The target is an HTH LytTR-type domain-containing protein from Draconibacterium.

Target sequence: MQRIIITTARYSELVNTQTIVYCKAEGSYTRLVLENNKQILISRNLSWLENFIESSLFIRPHRSFLVNLGYINRVFVNEGKIGLTKGVDIPVSRYKSKQVLEALHKFCLE

Starting minibinder sequence: MLTEDEALYLAAKRAKRAQEAKGIKIVMSIAKALKLEGETYVFKVVMQDENGNEIIKIVRVPKSDNLNQ

Here is the predicted structure of the unmutated complex.
């Protein structure tokens, strides 16, 4: 169970990465959306964060999104998106569909 | 004895203080555990200064350390 601490000018926050639902690229910034609807903005791009976490819990279905596999409720194969808990839909690049399904299959077997 | 979470917090705090003591303002940091070597936690702390420069420190925190220090 990986924990990280994120310190900004306004706060320090201890985050269990299992509670991160998804991360969204916002220019040079990344927004982390937690399961309690809290959001954290960090001044690092999404690729940096993906490499820093280095966890098989997360998949990159689209250049703008890093998604926690444990929060995926459904895959809309013909629509190129995945549905998360709480009704959030995440686009899936058409080159990533197989990777998303394979990652979900491995995650469910673990 | 410190828990890993307390030590992680302390590692981030100490790394920031060390930079600020040199006159470098840290505007953001992210840290994670790397390993436990005996009775000492080892953390990676990545900091960003006000000019966007990245500063990376490996910080060691003994379990016996003082949270208020």

Every structure and binding outcome here is a prediction, with no experimental measurement behind it.

## Variant 1: A31->W and E54->Y

In the binder's first strand, A31 forms a backbone hydrogen bond with target I5, while E54 in its third strand hydrogen-bonds to target W48. Mutating both to aromatics gives a far poorer predicted binder. The model cannot place it reliably on the target. Tryptophan may crowd the paired strands, but the loss of the glutamate could also be responsible.

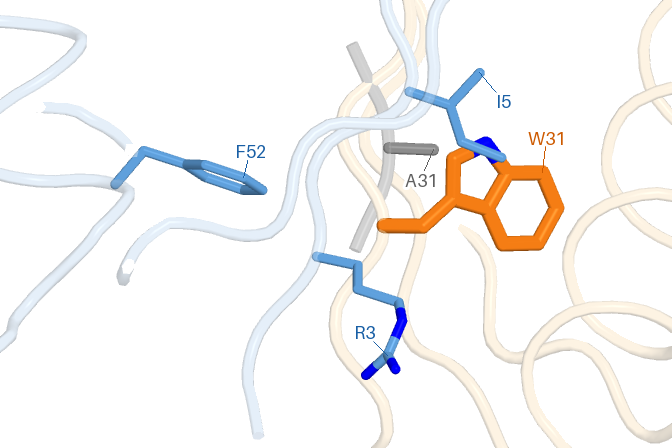
A31->W near target R3, I5 and F52, with the old side chain gray, the new one orange and target residues blue. Dashes in these pictures mark polar contacts in a single prediction; the description keeps to bonds found in a majority of the models.

## Variant 2: K16->E

K16, in the binder's first helix, only grazes target T7. Reversing its charge leaves the ranking essentially unchanged. The glutamate rests against T7, but charge seems to matter little beside this neutral residue, and the parent sequence keeps its lysine.

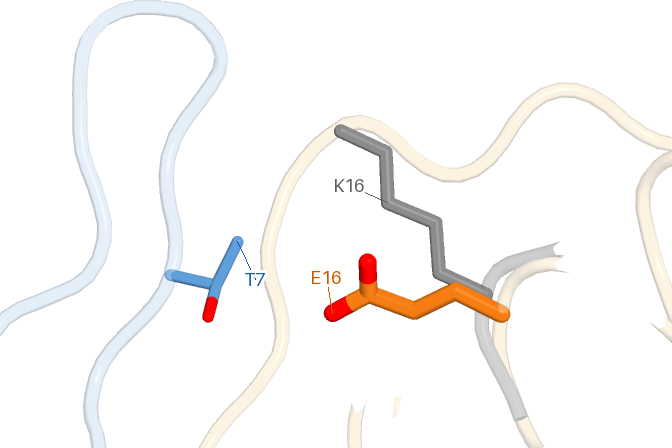
K16->E beside target T7.

## Variant 3: Q48->E

Q48, in the binder's second strand, hydrogen-bonds to target S43 and lies against R44 in the same loop. Glutamate here is predicted to strengthen binding, and this variant becomes the parent sequence.

E48 keeps the S43 bond and adds a salt bridge to R44. Binder E54 also pairs with R44 while losing its bond to target W48, and binder M28 now touches R44. The gain probably comes from offering the arginine a negative charge with little change in shape.

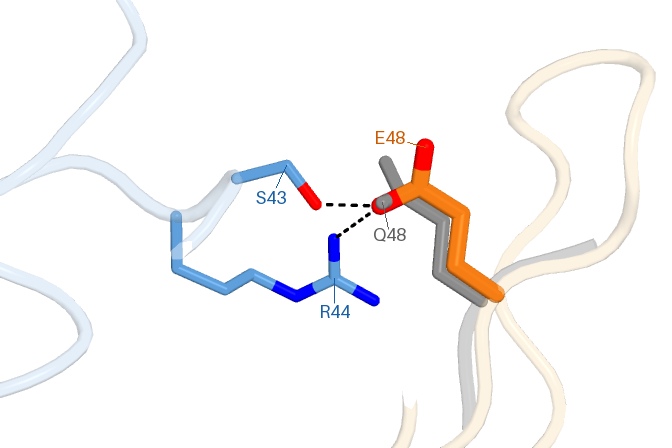
Q48->E with target S43 and R44.

## Variant 4: M28->E

M28, in the binder's first strand, leans against target R44. The glutamate variant ranks higher and is carried forward.

E28 contacts target I42 and S43, hydrogen-bonding to both the backbone and side chain of S43. Binder E54 recovers its bond to target W48, though E48 loses its salt bridge. This polar loop seems better served by a carboxylate, which readily accepts hydrogen bonds, than by methionine.

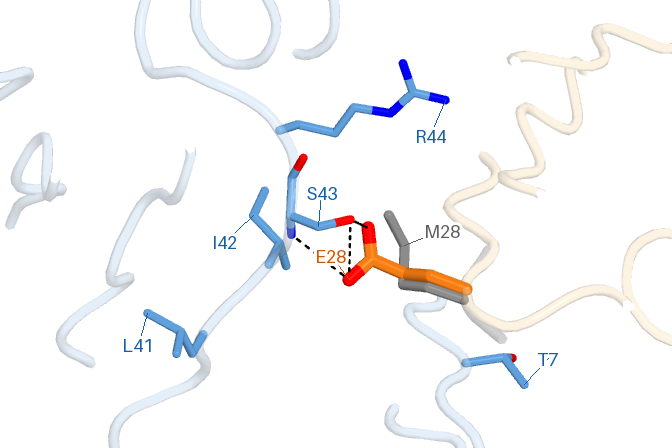
M28->E among target T7, L41, I42, S43 and R44.

## Variant 5: L8->A and Y9->E

In the binder's first helix, L8 covers target I4 and I5, and Y9 also meets I5. Together these mutations are predicted to weaken binding sharply, so neither is kept. A8 reaches only I5, and E9 has no lasting target contact. Uncovering the hydrophobic strand is the likely cost, although the two effects cannot be separated.

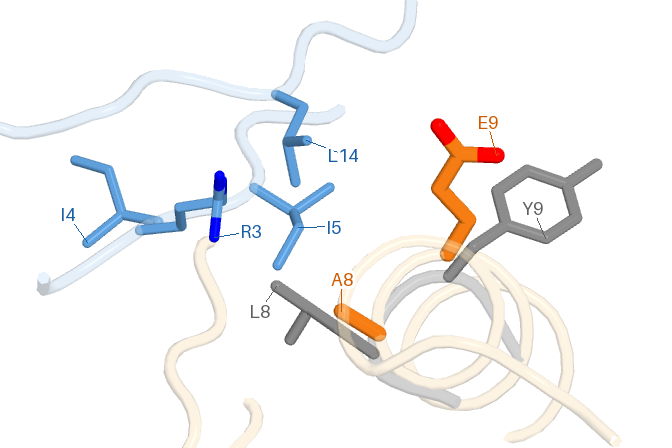
L8->A and Y9->E facing target R3, I4, I5 and L14.

## Variant 6: A31->G

Binder A31 pairs with the backbone of target I5. With glycine, the design is a better predicted binder and replaces the parent sequence.

The backbone bond survives, and the binder's helix gains contacts: L8 with target L14, Y9 with target S12, and A12 with target I5. Glycine usually favors strands less than alanine does, but removing the methyl group may let the helix settle closer to the target.

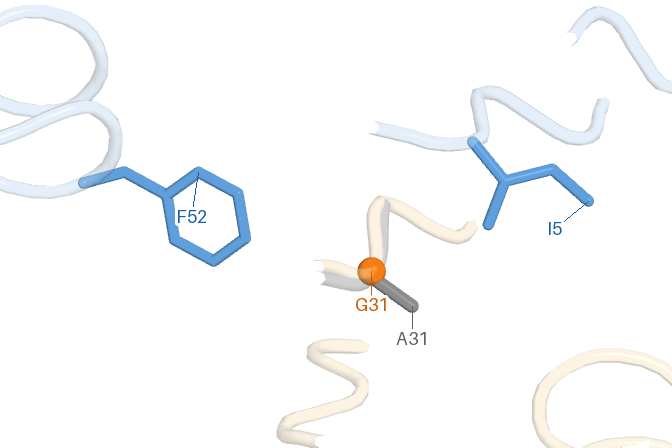
A31->G near target I5 and F52.

## Variant 7: A12->Y and V27->L

The binder's helical A12 sits against target I5, while V27 in its first strand skims target T7, T8 and A9. Enlarging both produces a variant that ranks much lower and is dropped.

Y12 touches I5 and T7 and hydrogen-bonds to target S12, while L27 remains peripheral. Binder S29 gains hydrogen bonds to T7, and Y9 loses target S12. These contacts do not explain the decline. Crowding by tyrosine is possible, but neither mutation is isolated.

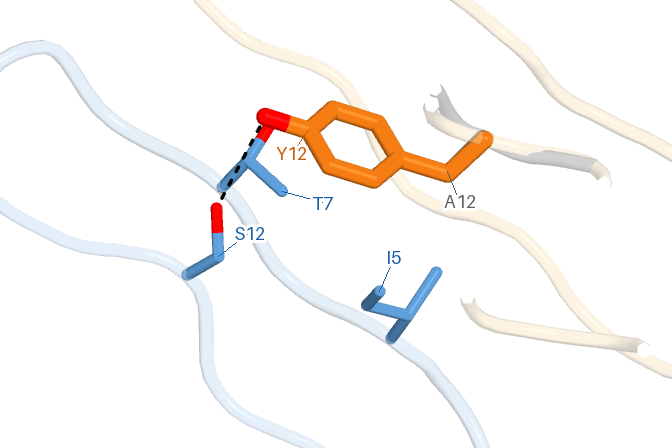
A12->Y with target I5, T7 and S12.

## Variant 8: S29->D

Binder S29 makes a backbone hydrogen bond with target T7. Aspartate is predicted to weaken binding greatly, and the parent sequence stands. No dependable bound arrangement emerges. Aspartate is a poor strand former, and its charge may be costly so close to the paired backbones.

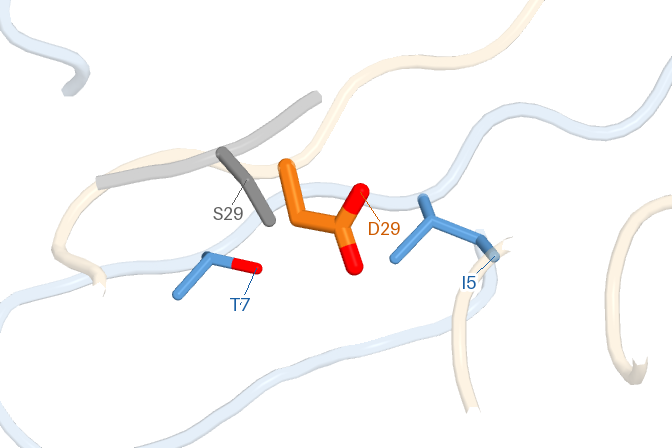
S29->D near target I5 and T7.

## Variant 9: L8->M

Binder L8 now spans target R3, I4, I5 and L14. Methionine makes no appreciable difference to predicted binding, so leucine stays. M8 touches the same residues, and binder Y9 picks up L14. A hydrophobic side chain of similar size appears to do the same job.

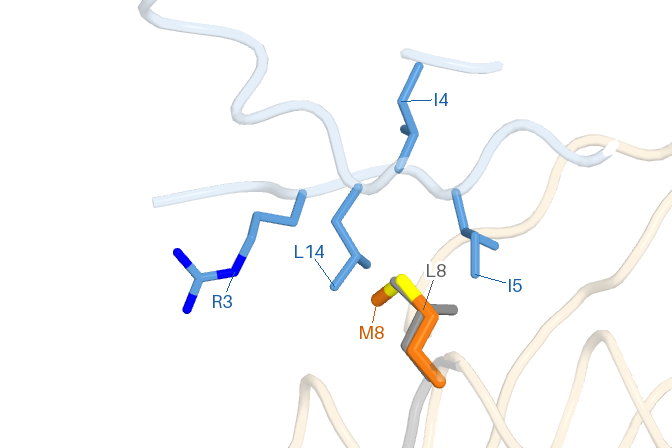
L8->M against target R3, I4, I5 and L14.

## Variant 10: S29->V and V46->A

Binder S29 pairs with the backbone of target T7, and V46 in the second strand contacts W48 and F52 of a target helix. The double mutant ranks higher, and both changes enter the parent sequence.

V29 keeps the backbone bond and adds side-chain contact with T7. A46 retains W48, gives up F52 and hydrogen-bonds through its backbone to target R44. Binder E28 and E48 both gain salt bridges to R44, and binder K44 reaches F52. Binder Y9 loses contact with target S12, and binder E54 lies less closely against R44.

Valine's strand preference may steady the pairing, and alanine may make room for the arginine. Neither can be credited alone.

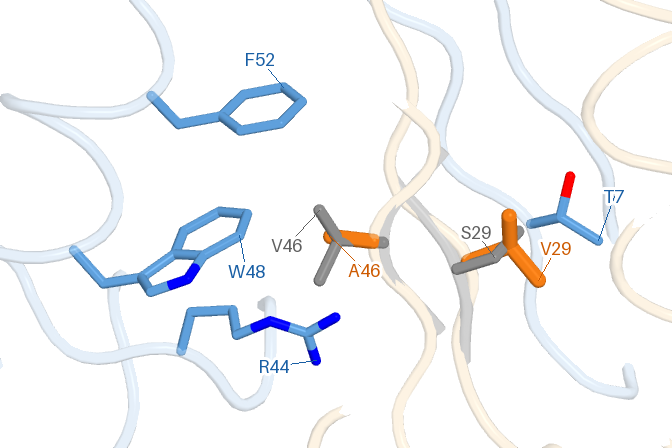
S29->V and V46->A with target T7, R44, W48 and F52.

## Variant 11: A12->V

Binder A12 touches target I5 from the helix. Valine yields a poorer predicted binder and is not retained. V12 still meets I5, but binder L8 loses target I4 and L14, and V29 loses its side-chain contact with target T7. The extra bulk may push the helix away, consistent with the earlier tyrosine-containing variant.

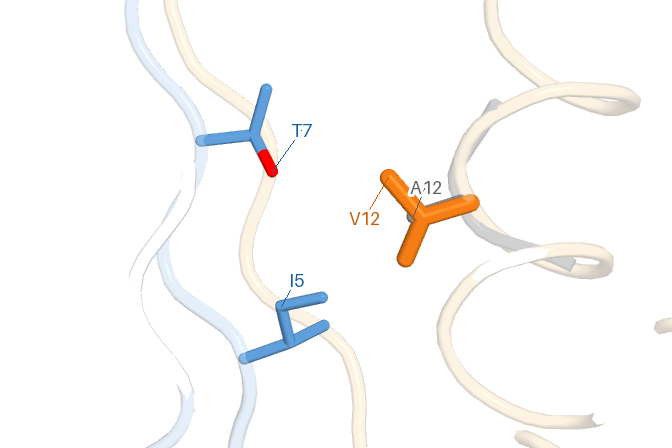
A12->V near target I5 and T7.

## Variant 12: E28->D

Binder E28 contacts target I42, hydrogen-bonds to the backbone and side chain of S43, and forms a salt bridge with R44. Shortened to aspartate, the variant ranks far lower, so glutamate remains.

D28 keeps the salt bridge and the S43 side-chain bond and touches target T8, but misses I42 and the S43 backbone. Since the charge is the same, glutamate's reach probably matters.

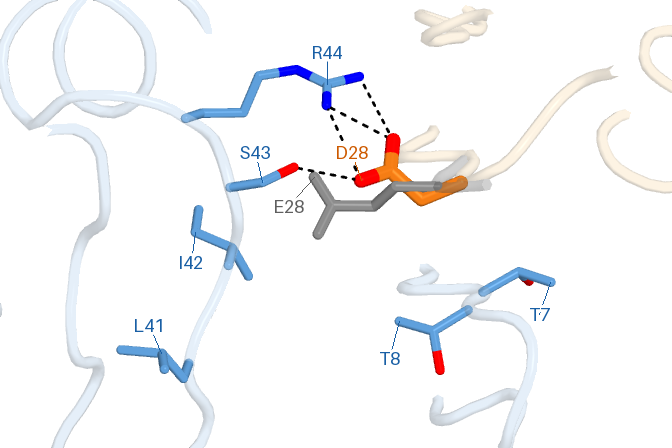
E28->D among target T7, T8, L41, I42, S43 and R44.

## Variant 13: K32->M

K32, in the binder's first strand, lies along target F52 and hydrogen-bonds to its backbone. Methionine makes a much poorer predicted binder and is discarded. The modelled complex is too uncertain to read contacts from. Methionine can mimic lysine's hydrocarbon stem but not its hydrogen-bond-donating amine, which may be what anchors this position.

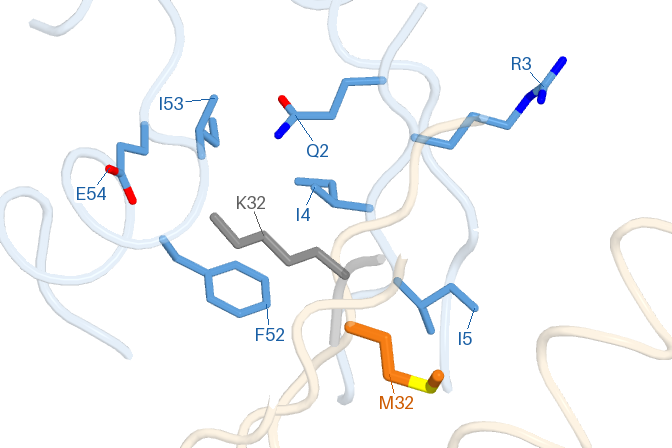
K32->M near target Q2, R3, I4, I5, F52, I53 and E54.

## Variant 14: G31->A and E48->A

Binder G31 pairs with target I5, while E48 bonds to target S43 and R44. Alanine at both positions is predicted to weaken binding, leaving the parent sequence in place.

A31 keeps the backbone bond, but A48 only brushes R44. Binder L8, A12 and V29 lose side-chain contact with target L14, I5 and T7, respectively. Both mutations remove features favored earlier, so both may contribute.

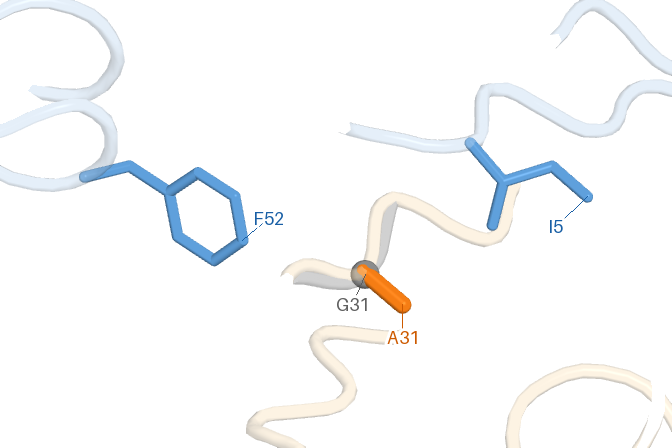
G31->A near target I5 and F52.

## Variant 15: D5->E

D5, in the binder's first helix, touches target R3 and L14 and forms a salt bridge with R3. With glutamate the design ranks about level, and D5 is retained. E5 makes the same contacts, suggesting that the flexible arginine accommodates either length of acid.

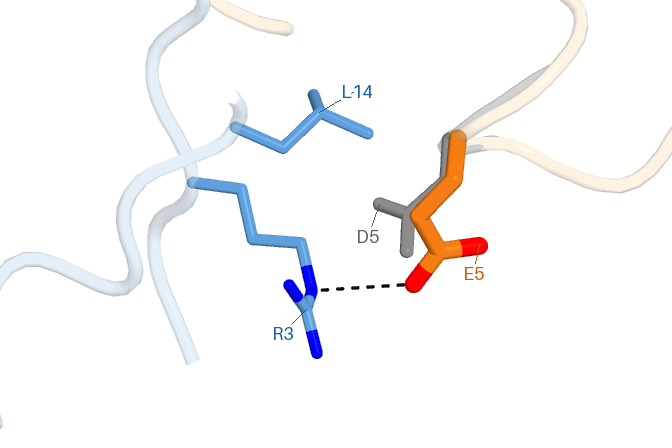
D5->E with target R3 and L14.

## Variant 16: Y9->I

The binder's helical Y9 rests on target I5. Predicted binding hardly moves with isoleucine, so tyrosine stays. I9 contacts I5 and also target L14. Hydrophobic cover seems sufficient here, with no evident need for the ring or hydroxyl.

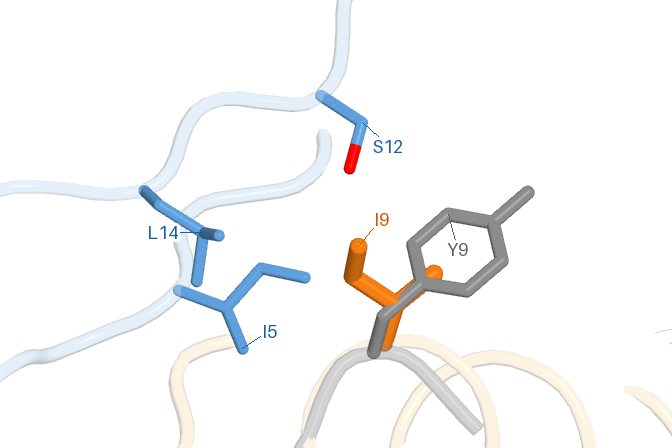
Y9->I near target I5, S12 and L14.

## What the predictions favor

The best design is variant 10, which carries M28->E, S29->V, A31->G, V46->A and Q48->E. It ranks far above the start and has a confidently modelled interface.

Final sequence: MLTEDEALYLAAKRAKRAQEAKGIKIVEVIGKALKLEGETYVFKVAMEDENGNEIIKIVRVPKSDNLNQ

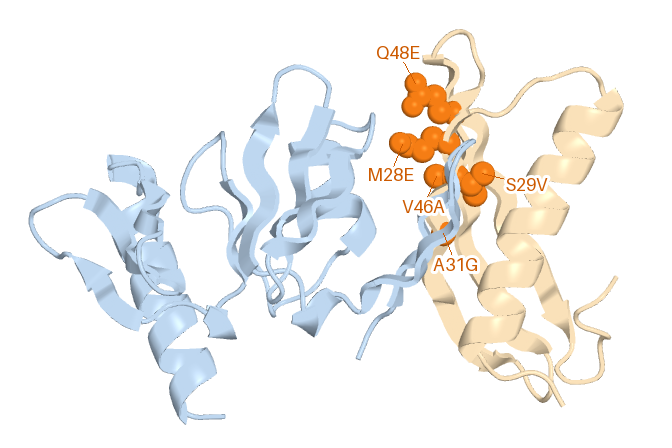
The whole final complex, with the target pale blue, the binder pale orange and side chains that differ from the start as orange spheres.

The predictions favor a binder strand paired with target I5 and T7, with glycine at binder position 31 and valine at 29, the latter tested only alongside alanine at 46. The binder's helix covers target I4, I5 and L14, using leucine or methionine at 8, tyrosine or isoleucine at 9 and a small alanine at 12. Either acid at binder position 5 pairs with target R3.

The target's S43 and R44 loop favors glutamates at binder positions 28 and 48, supported by binder E54. Target W48 and F52 are covered by binder I30, which was never varied, with help from A46 and K44. Binder K32 adds a hydrogen bond to the F52 backbone.

The predictions argue against aspartate at binder position 28 or 29, methionine at 32 and added bulk at 12. Large residues at 31 and loss of hydrophobic cover at 8 and 9 also look unfavorable, though that evidence comes from double mutants.